# A nanobody against a Thiolapillus ankyrin repeat protein

The target is an ankyrin repeat domain-containing protein from Thiolapillus sp., or possibly one domain of it. Its site spans helices and loops, with aromatic side chains lying among charged ones. All structures and outcomes here come from a structural model, so they are plausible predictions that no experiment has checked.

Target sequence: MNDLKKLFEQAVEGNLPPDFDQWGLKDDWGSSVAHVAAKHGHLPPEFDQWGIMNDEGWTVAHSAAFHGHLPPDFDRWDLKDIAEWSVRDIYDLWKKNADKMKGE

Starting nanobody: QVQLVESGGGLVQVGGSLRLSCVVSGSIFSSYDAGWYRQAPGKRREMVADITDQGVELYAGSVKGRFTISRDNAKKTSYLQMNNVKPEDTGVYYCRLYDFAIYWGQGTQVTVSS

In silico complex, binder last:
């Protein structure tokens, strides 16, 4: 039985159980369920555990920002990663790329 | 079965340039983040550069302005262009793919000589 793999697959697909609460659960590479869900835009609207760190030193908010999935009411802009990048710094990288893609 | 094969490593003089390639076998690539990490002797593996499936690029501060990451989804290949190399860039360079699983290459040695 590979329950951890199933949870990560559900995080990718947006199919985690409605009462799921183990957002900090990590695979062998130090990626958490929350980081994967943030990458794919599948965090629930009430999610508030933005500060969970993966083993690479990123918060969940950094993962969401890097992939363009921060919610409209996000307010944790000054969270820092291990390299001192803020969530706003990462969002600005995403925004610059998104603006470039519109010019295509 | 997914395999990542790095190439392009070797000896390069200080101030010189080198291009690393990572070719991915299998059906996955375009939905994954692609990255390059390095490990010098006696140090921990560190991120060098990362690029999302949408082309958002992130660089370690120590390489910003000198290195460029890129990807070619049709060729299932990521690239690291290393310019103006320094002795501290010496190490084993690993390519990485990340989505819900992480895949690593075997590594390619880069040695910067004075």
């Amino acid at each position: 039985m590979n329950d951890l793999k199933k949870l990560f697959e559900q995080a990718v697909e947006g199919n985690l159980p409605p009462d799921f609460d183990q957002w900090g659960l990590k695979d062998d590479w130090g990626s958490s369920v929350a980081h994967v869900a943030a990458k794919h835009g599948h965090l629930p609207p009430e999610f508030d555990q933005w500060g969970i760190m993966n083993d690479e030193g990123w918060t969940v908010a950094h993962s969401a920002a890097f992939h363009g999935h921060l919610p409209p009411d996000f307010d944790r802009w000054d969270l820092k990663d291990i390299a001192e990048w803020s969530v706003r710094d990462i969002y600005d990288l995403w925004k610059k790329n998104a603006d470039k893609m519109k010019g295509e | 079965q997914v395999q990542l094969v790095e190439s392009g490593g070797g000896l390069v003089q200080v101030g010189g340039s080198l291009r690393l390639s990572c070719v991915v076998s299998g059906s996955i690539f375009s939905s994954y983040d692609a990255g390059w990490y390095r490990q010098a002797p006696g140090k921990r593996r560190e991120m060098v550069a990362d690029i999302t499936d949408q082309g958002v690029e992130l660089y370690a501060g120590s390489v910003k302005g000198r290195f460029t990451i890129s990807r070619d989804n049709a060729k299932k290949t990521s690239y690291l262009q290393m310019n103006n190399v320094k002795p501290e860039d010496t190490g084993v360079y690993y390519c990485r793919l990340y989505d819900f699983a992480i895949y690593w290459g075997q590594g390619t040695q880069v040695t910067v000589s004075s």

Numbering is sequential along each chain and follows no antibody scheme. At the start, the binder's CDR2 loop covers target Trp58, Phe66, Trp85, Leu93 and Trp94. CDR1 meets target Lys39 and His67, while CDR3 reaches target Val12, Trp29, Lys39 and Glu56. Every substitution is in the binder and is made on the parent, the best design so far.

## The CDR2 patch and Tyr98

Design 1 has alanine in place of Val56, tryptophan in place of Tyr98 and tyrosine in place of Phe100. It is predicted to bind far worse. In the parent, Val56 nestles against target Phe66, Leu93, Trp94 and Asn97, and Tyr98 hydrogen-bonds to target Ser31. Alanine may leave a gap and tryptophan may fit poorly, but the model cannot place this binder reliably.

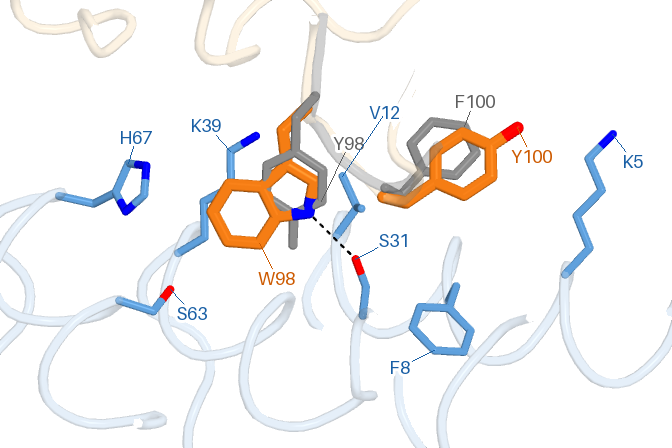
Tryptophan in place of Tyr98 and tyrosine in place of Phe100, with old side chains gray, new ones orange and target residues, including Val12, Ser31 and Lys39, blue. Here and below, any dashes link polar atoms that lie close in one sampled model; the text counts only contacts that most of the models share.

Design 2 puts tryptophan in place of Ser31 in CDR1 and phenylalanine in place of Leu58 in CDR2. The modelled interaction gets much weaker. Leu58 normally fits against target Trp58, Phe66 and Trp85, while binder Ser31 only grazes target Lys39. Either larger side chain could crowd the interface, though no dependable structure emerges to show it.

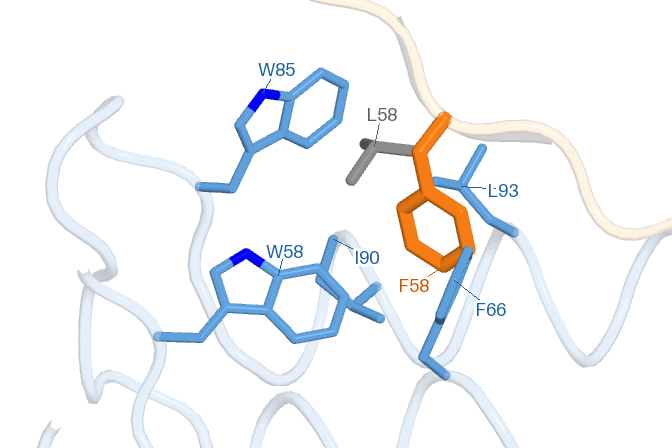
Phenylalanine in place of Leu58, overlaid on the parent's pose beside target Trp58, Phe66 and Trp85.

With glutamate in place of Asp50 and phenylalanine in place of Gly55, both in CDR2, design 3 is expected to be a much weaker binder. The original residues merely brush target Phe66 and Asn97, respectively, and the new arrangement is uncertain, so contacts do not explain the loss. A longer acid beside an aromatic surface may be unfavorable.

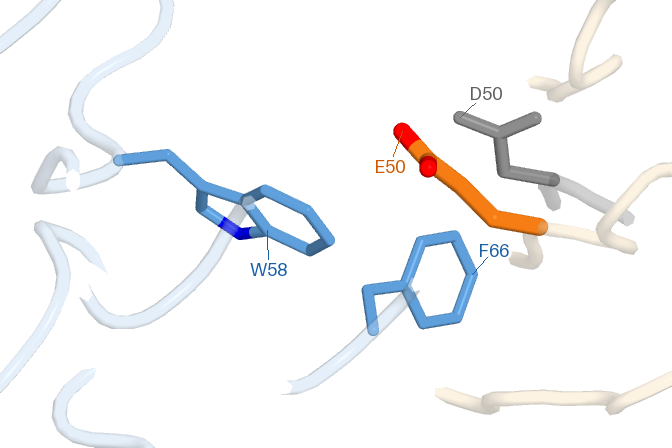
Glutamate in place of Asp50, near target Trp58 and Phe66.

Design 4 combines leucine in place of Val56, glycine in place of Leu58 and tryptophan in place of Tyr98. Together they are predicted to impair binding severely, and the binder finds no settled position. Glycine removes the side chain that covers three target aromatics, a plausible cost that cannot be separated from the other two substitutions.

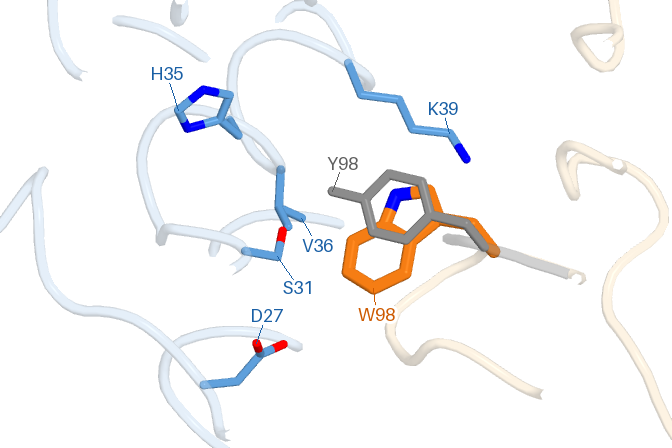
Tryptophan in place of Tyr98, overlaid on the parent's pose beside target Ser31, Val36 and Lys39.

## CDR3 and positions 50 and 58

In design 5, phenylalanine in place of Leu58 joins tyrosine in place of Phe100 and valine in place of Ile102. The set is predicted to be very damaging. The parent's Phe100 rests on target Val12 and its Ile102 on target Trp29; the new contacts are unresolved. Phe58 also appears in design 2, suggesting that a rigid ring suits that position poorly.

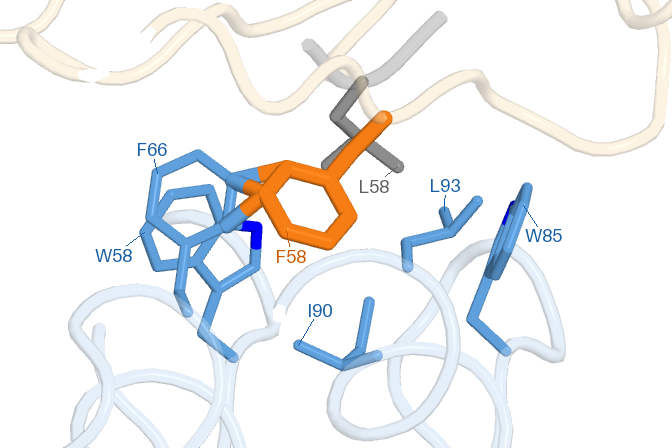
Phenylalanine in place of Leu58, among target Trp58, Phe66, Trp85, Ile90 and Leu93.

Design 6, with isoleucine in place of Asp99 and serine in place of Ile102, is predicted to bind much worse. Asp99 forms a salt bridge with target Lys39 and a hydrogen bond to target His40, neither of which an isoleucine side chain can make. Serine also offers target Trp29 less surface. Without a reliable complex, both explanations remain inferences.

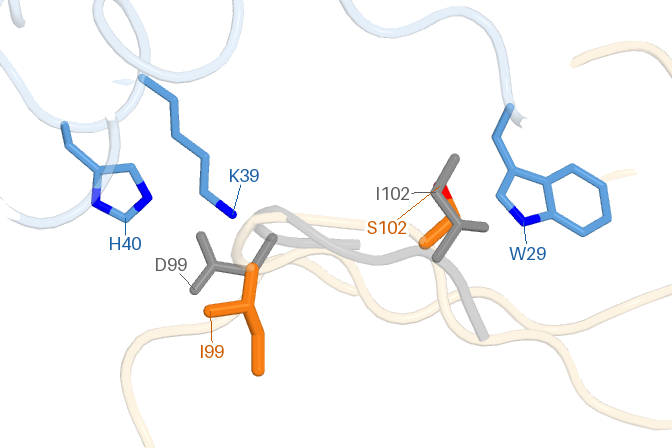
Isoleucine in place of Asp99 and serine in place of Ile102, near target Trp29, Lys39 and His40.

Design 7 has serine in place of Asp50 and tyrosine in place of Phe100. It is expected to be a much stronger binder and becomes the parent. Where phenylalanine meets only target Val12, tyrosine also reaches Lys5, Phe8, Glu9 and Val36. Binder Phe29 now touches target Val12, and binder Ser31 hydrogen-bonds to target Lys39 and His40, while Asp99 loses its side-chain bonds to them. Ser50 still only skims target Phe66, but removing a charge beside that ring may help. Neither substitution is tested alone.

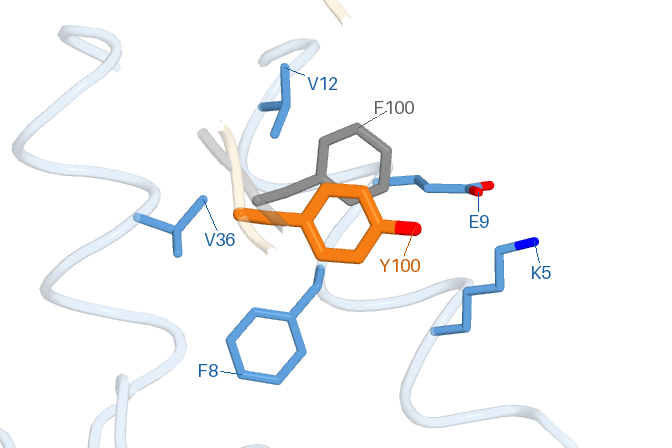
Tyrosine in place of Phe100, beside target Lys5, Phe8, Glu9, Val12 and Val36.

With aspartate in place of Ser50 and tryptophan in place of Tyr98 in design 8, the modelled interaction gets weaker. Trp98 lies against target Trp29, Val36 and Lys39 but lacks the hydrogen bond to target Ser31, and Tyr100 leaves target Val36. Asp50 makes no lasting contact. The restored charge, the larger ring or both could be responsible.

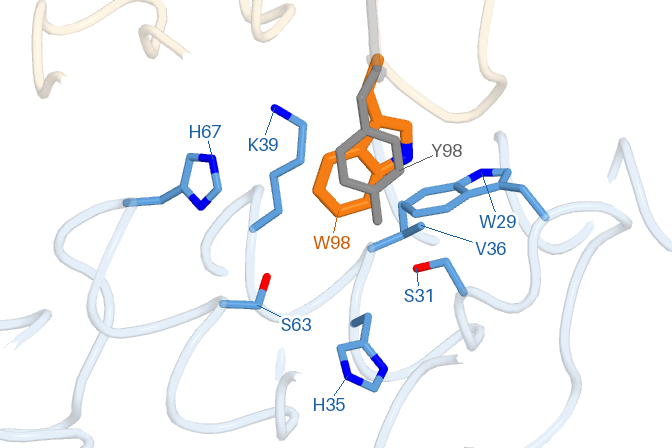
Tryptophan in place of Tyr98, near target Trp29, Ser31, Val36 and Lys39.

Design 9 carries lysine in place of Leu58 and tryptophan in place of Tyr98, and is predicted to bind worse. Lysine keeps leucine's contacts and adds target Ile90, but its charge probably sits poorly among these hydrophobic residues. Trp98 again misses the bond to target Ser31. Asp99 recovers its side-chain bonds, while CDR1 loses its hold on target Val12 and His40.

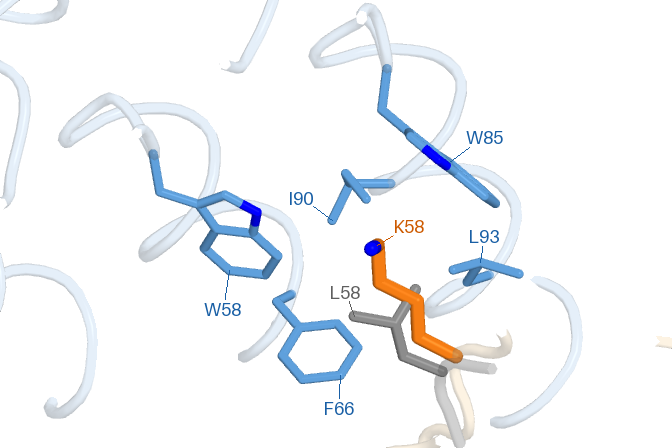
Lysine in place of Leu58, among target Trp58, Phe66, Trp85, Ile90 and Leu93.

## CDR1 and the neighboring loops

Design 10 introduces glutamate in place of Ser31, glycine in place of Asp33 and glutamine in place of Glu57. These are predicted to impair binding greatly, leaving no trustworthy arrangement. Asp33 in CDR1 forms a salt bridge with target Lys39 and a hydrogen bond to target His67. Glycine can replace neither, a likely cost, although binder Ser31's bond to target His40 is also at stake.

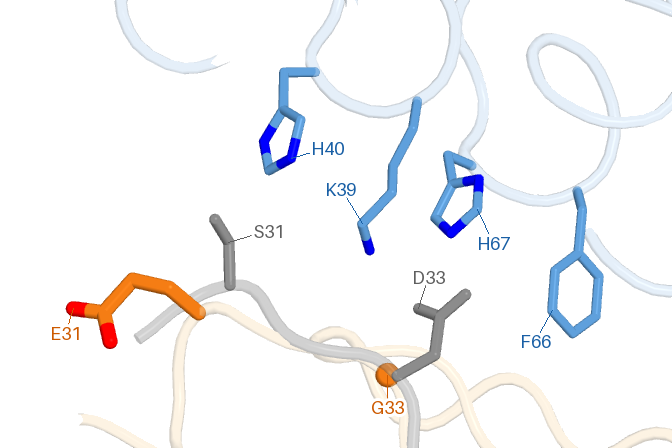
Glycine in place of Asp33 and glutamate in place of Ser31, overlaid on the parent's pose near target Lys39, His40 and His67.

Design 11 introduces isoleucine in place of Glu57, serine in place of Tyr100 and threonine in place of Ile102. These are predicted to improve binding, and all three pass into the new parent. Ser100 keeps contact with target Phe8, Glu9 and Val12, so a ring appears dispensable there, and Thr102 still meets target Trp29. Ile57 lies at the fringe of target Phe66 and Leu93, where losing a charge may help. Binder Tyr37, Leu58 and Tyr98 gain packing against target Glu56, Ile90 and Val36, respectively, perhaps outweighing CDR1's lost contacts with target Val12 and His40.

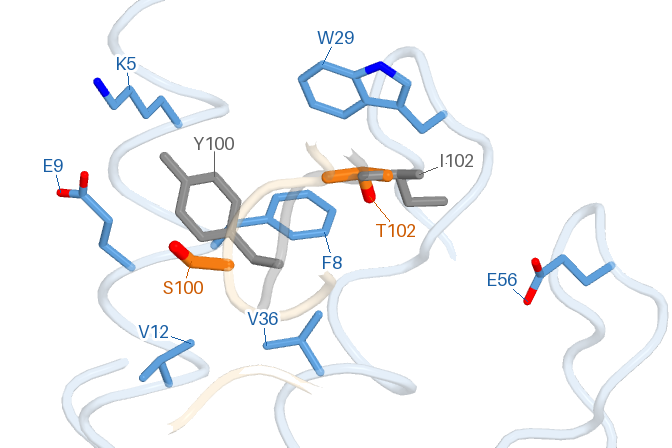
Serine in place of Tyr100 and threonine in place of Ile102, beside target Phe8, Glu9, Val12 and Trp29.

Glutamate in place of Tyr32, glutamine in place of Asp33 and lysine in place of Arg96 make up design 12, which is expected to be a far weaker binder. Neutral glutamine cannot keep the salt bridge to target Lys39, and lysine may not reproduce Arg96's pairing with target Glu56. The modelled complex is too uncertain to distinguish these effects.

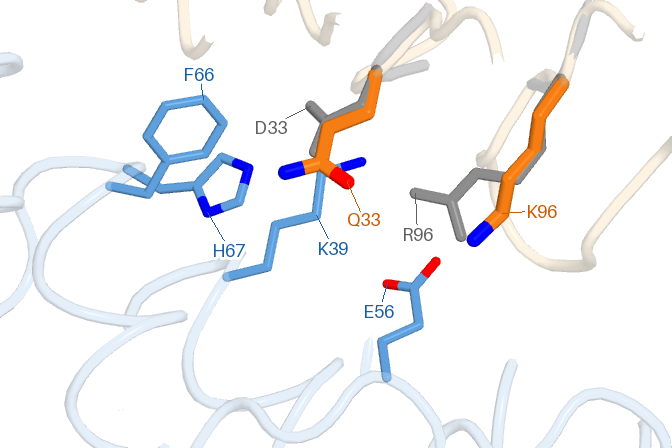
Glutamine in place of Asp33 and lysine in place of Arg96, overlaid on the parent's pose near target Lys39, Glu56 and His67.

Design 13 pairs phenylalanine in place of Gly55 with tryptophan in place of Tyr98. The pair is predicted to be damaging. Phe55 gains a contact with target Met101, while Trp98 loses the packing on target Ser31 and Val36. The hydrogen bond to target Ser31 survives here, so its loss cannot explain every result with Trp98.

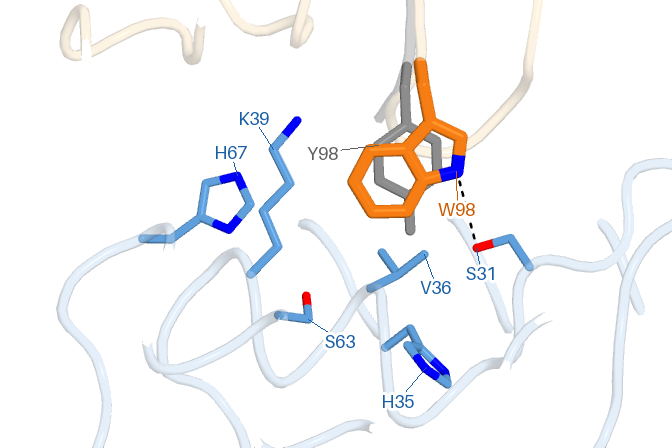
Tryptophan in place of Tyr98, near target Ser31, His35, Val36 and Lys39.

Design 14 has arginine in place of Tyr32, phenylalanine in place of Tyr98 and tryptophan in place of Asp99. The modelled interaction gets far weaker, with no well-defined placement. The binder gives up the hydroxyl that bonds to target Ser31 and an acid that pairs with target Lys39. Arg32 may also repel that lysine.

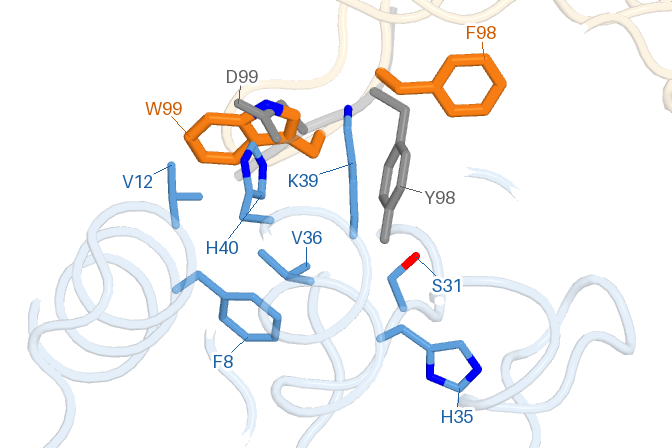
Tryptophan in place of Asp99 and phenylalanine in place of Tyr98, near target Ser31, Lys39 and His40.

## The edges of the CDR2 patch

With arginine in place of Gly55, phenylalanine in place of Tyr59 and tyrosine in place of Ser100, design 15 is predicted to bind far worse. Arg55 hardly reaches target Asn97, Phe59 loses a faint contact with target Trp85, and Tyr100 touches the same residues as serine. Elsewhere, Leu58 parts from target Ile90 and Leu93, and Asp99 loses its salt bridge, suggesting that the binder shifts on the site.

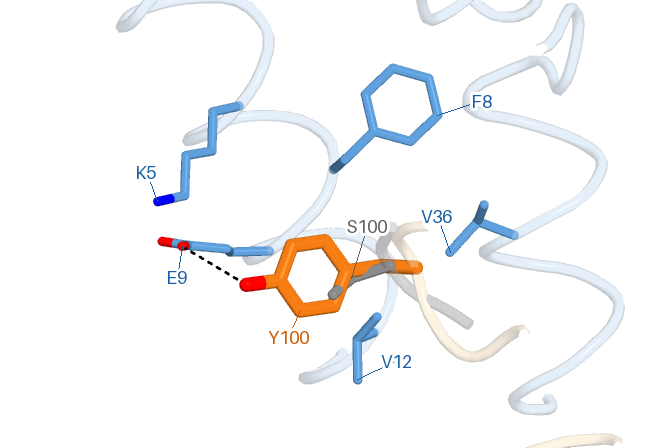
Tyrosine in place of Ser100, beside target Phe8, Glu9 and Val12.

Design 16 puts asparagine in place of Asp33 and alanine in place of Thr52 in CDR2. This is predicted to be highly damaging. Asn33 keeps the hydrogen bond to target His67 but loses the salt bridge to target Lys39. Ala52 still touches target Phe66 but no longer His67, and Leu58 again withdraws from target Ile90 and Leu93. Lost charge and looser packing may both contribute.

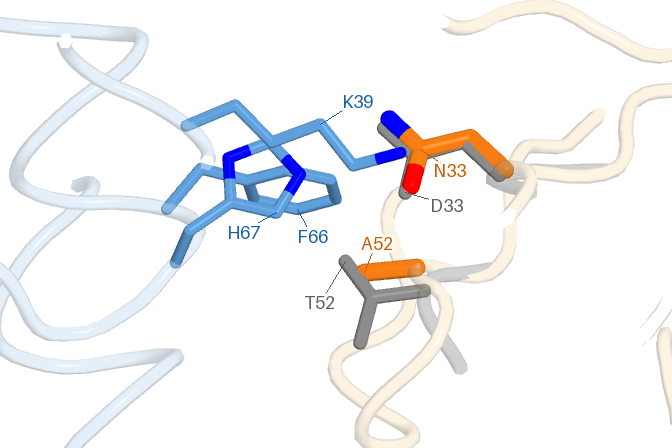
Asparagine in place of Asp33 and alanine in place of Thr52, near target Lys39, Phe66 and His67.

## The interface as a whole

Design 11 is the best overall and is predicted to bind far better than the start, with a confidently modelled interface. It differs from the start by carrying Ser50, Ile57, Ser100 and Thr102.

Final nanobody: QVQLVESGGGLVQVGGSLRLSCVVSGSIFSSYDAGWYRQAPGKRREMVASITDQGVILYAGSVKGRFTISRDNAKKTSYLQMNNVKPEDTGVYYCRLYDSATYWGQGTQVTVSS

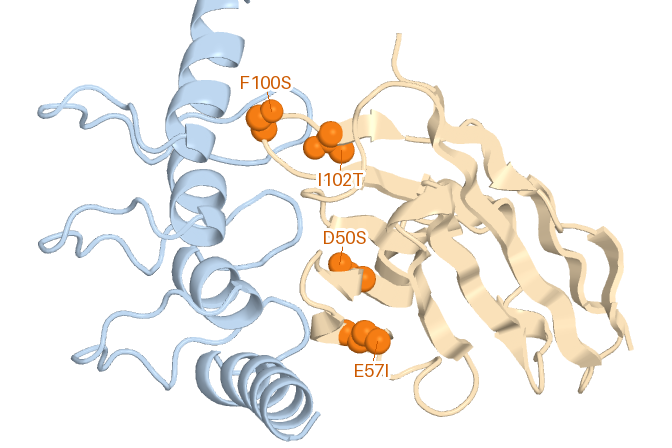
The whole final complex, with the target pale blue, the binder pale orange and side chains that differ from the start as orange spheres.

The predictions favor aliphatic side chains on the hydrophobic patch around target Phe66, supplied by binder Val56 and Leu58, with Thr52 alongside. They also favor uncharged residues at nearby positions 50 and 57. On the polar side, binder Asp33 and Asp99 pair with target Lys39, Arg96 and framework Tyr37 hold target Glu56, and Tyr98 hydrogen-bonds to target Ser31. Small polar side chains appear sufficient at binder positions 100 and 102.

Because substitutions always come in groups, preferences at single positions are inferred. With that caution, the predictions argue against removing the acids at binder positions 33 and 99, putting tryptophan at 98, enlarging Gly55, or replacing Leu58 with phenylalanine, lysine or glycine.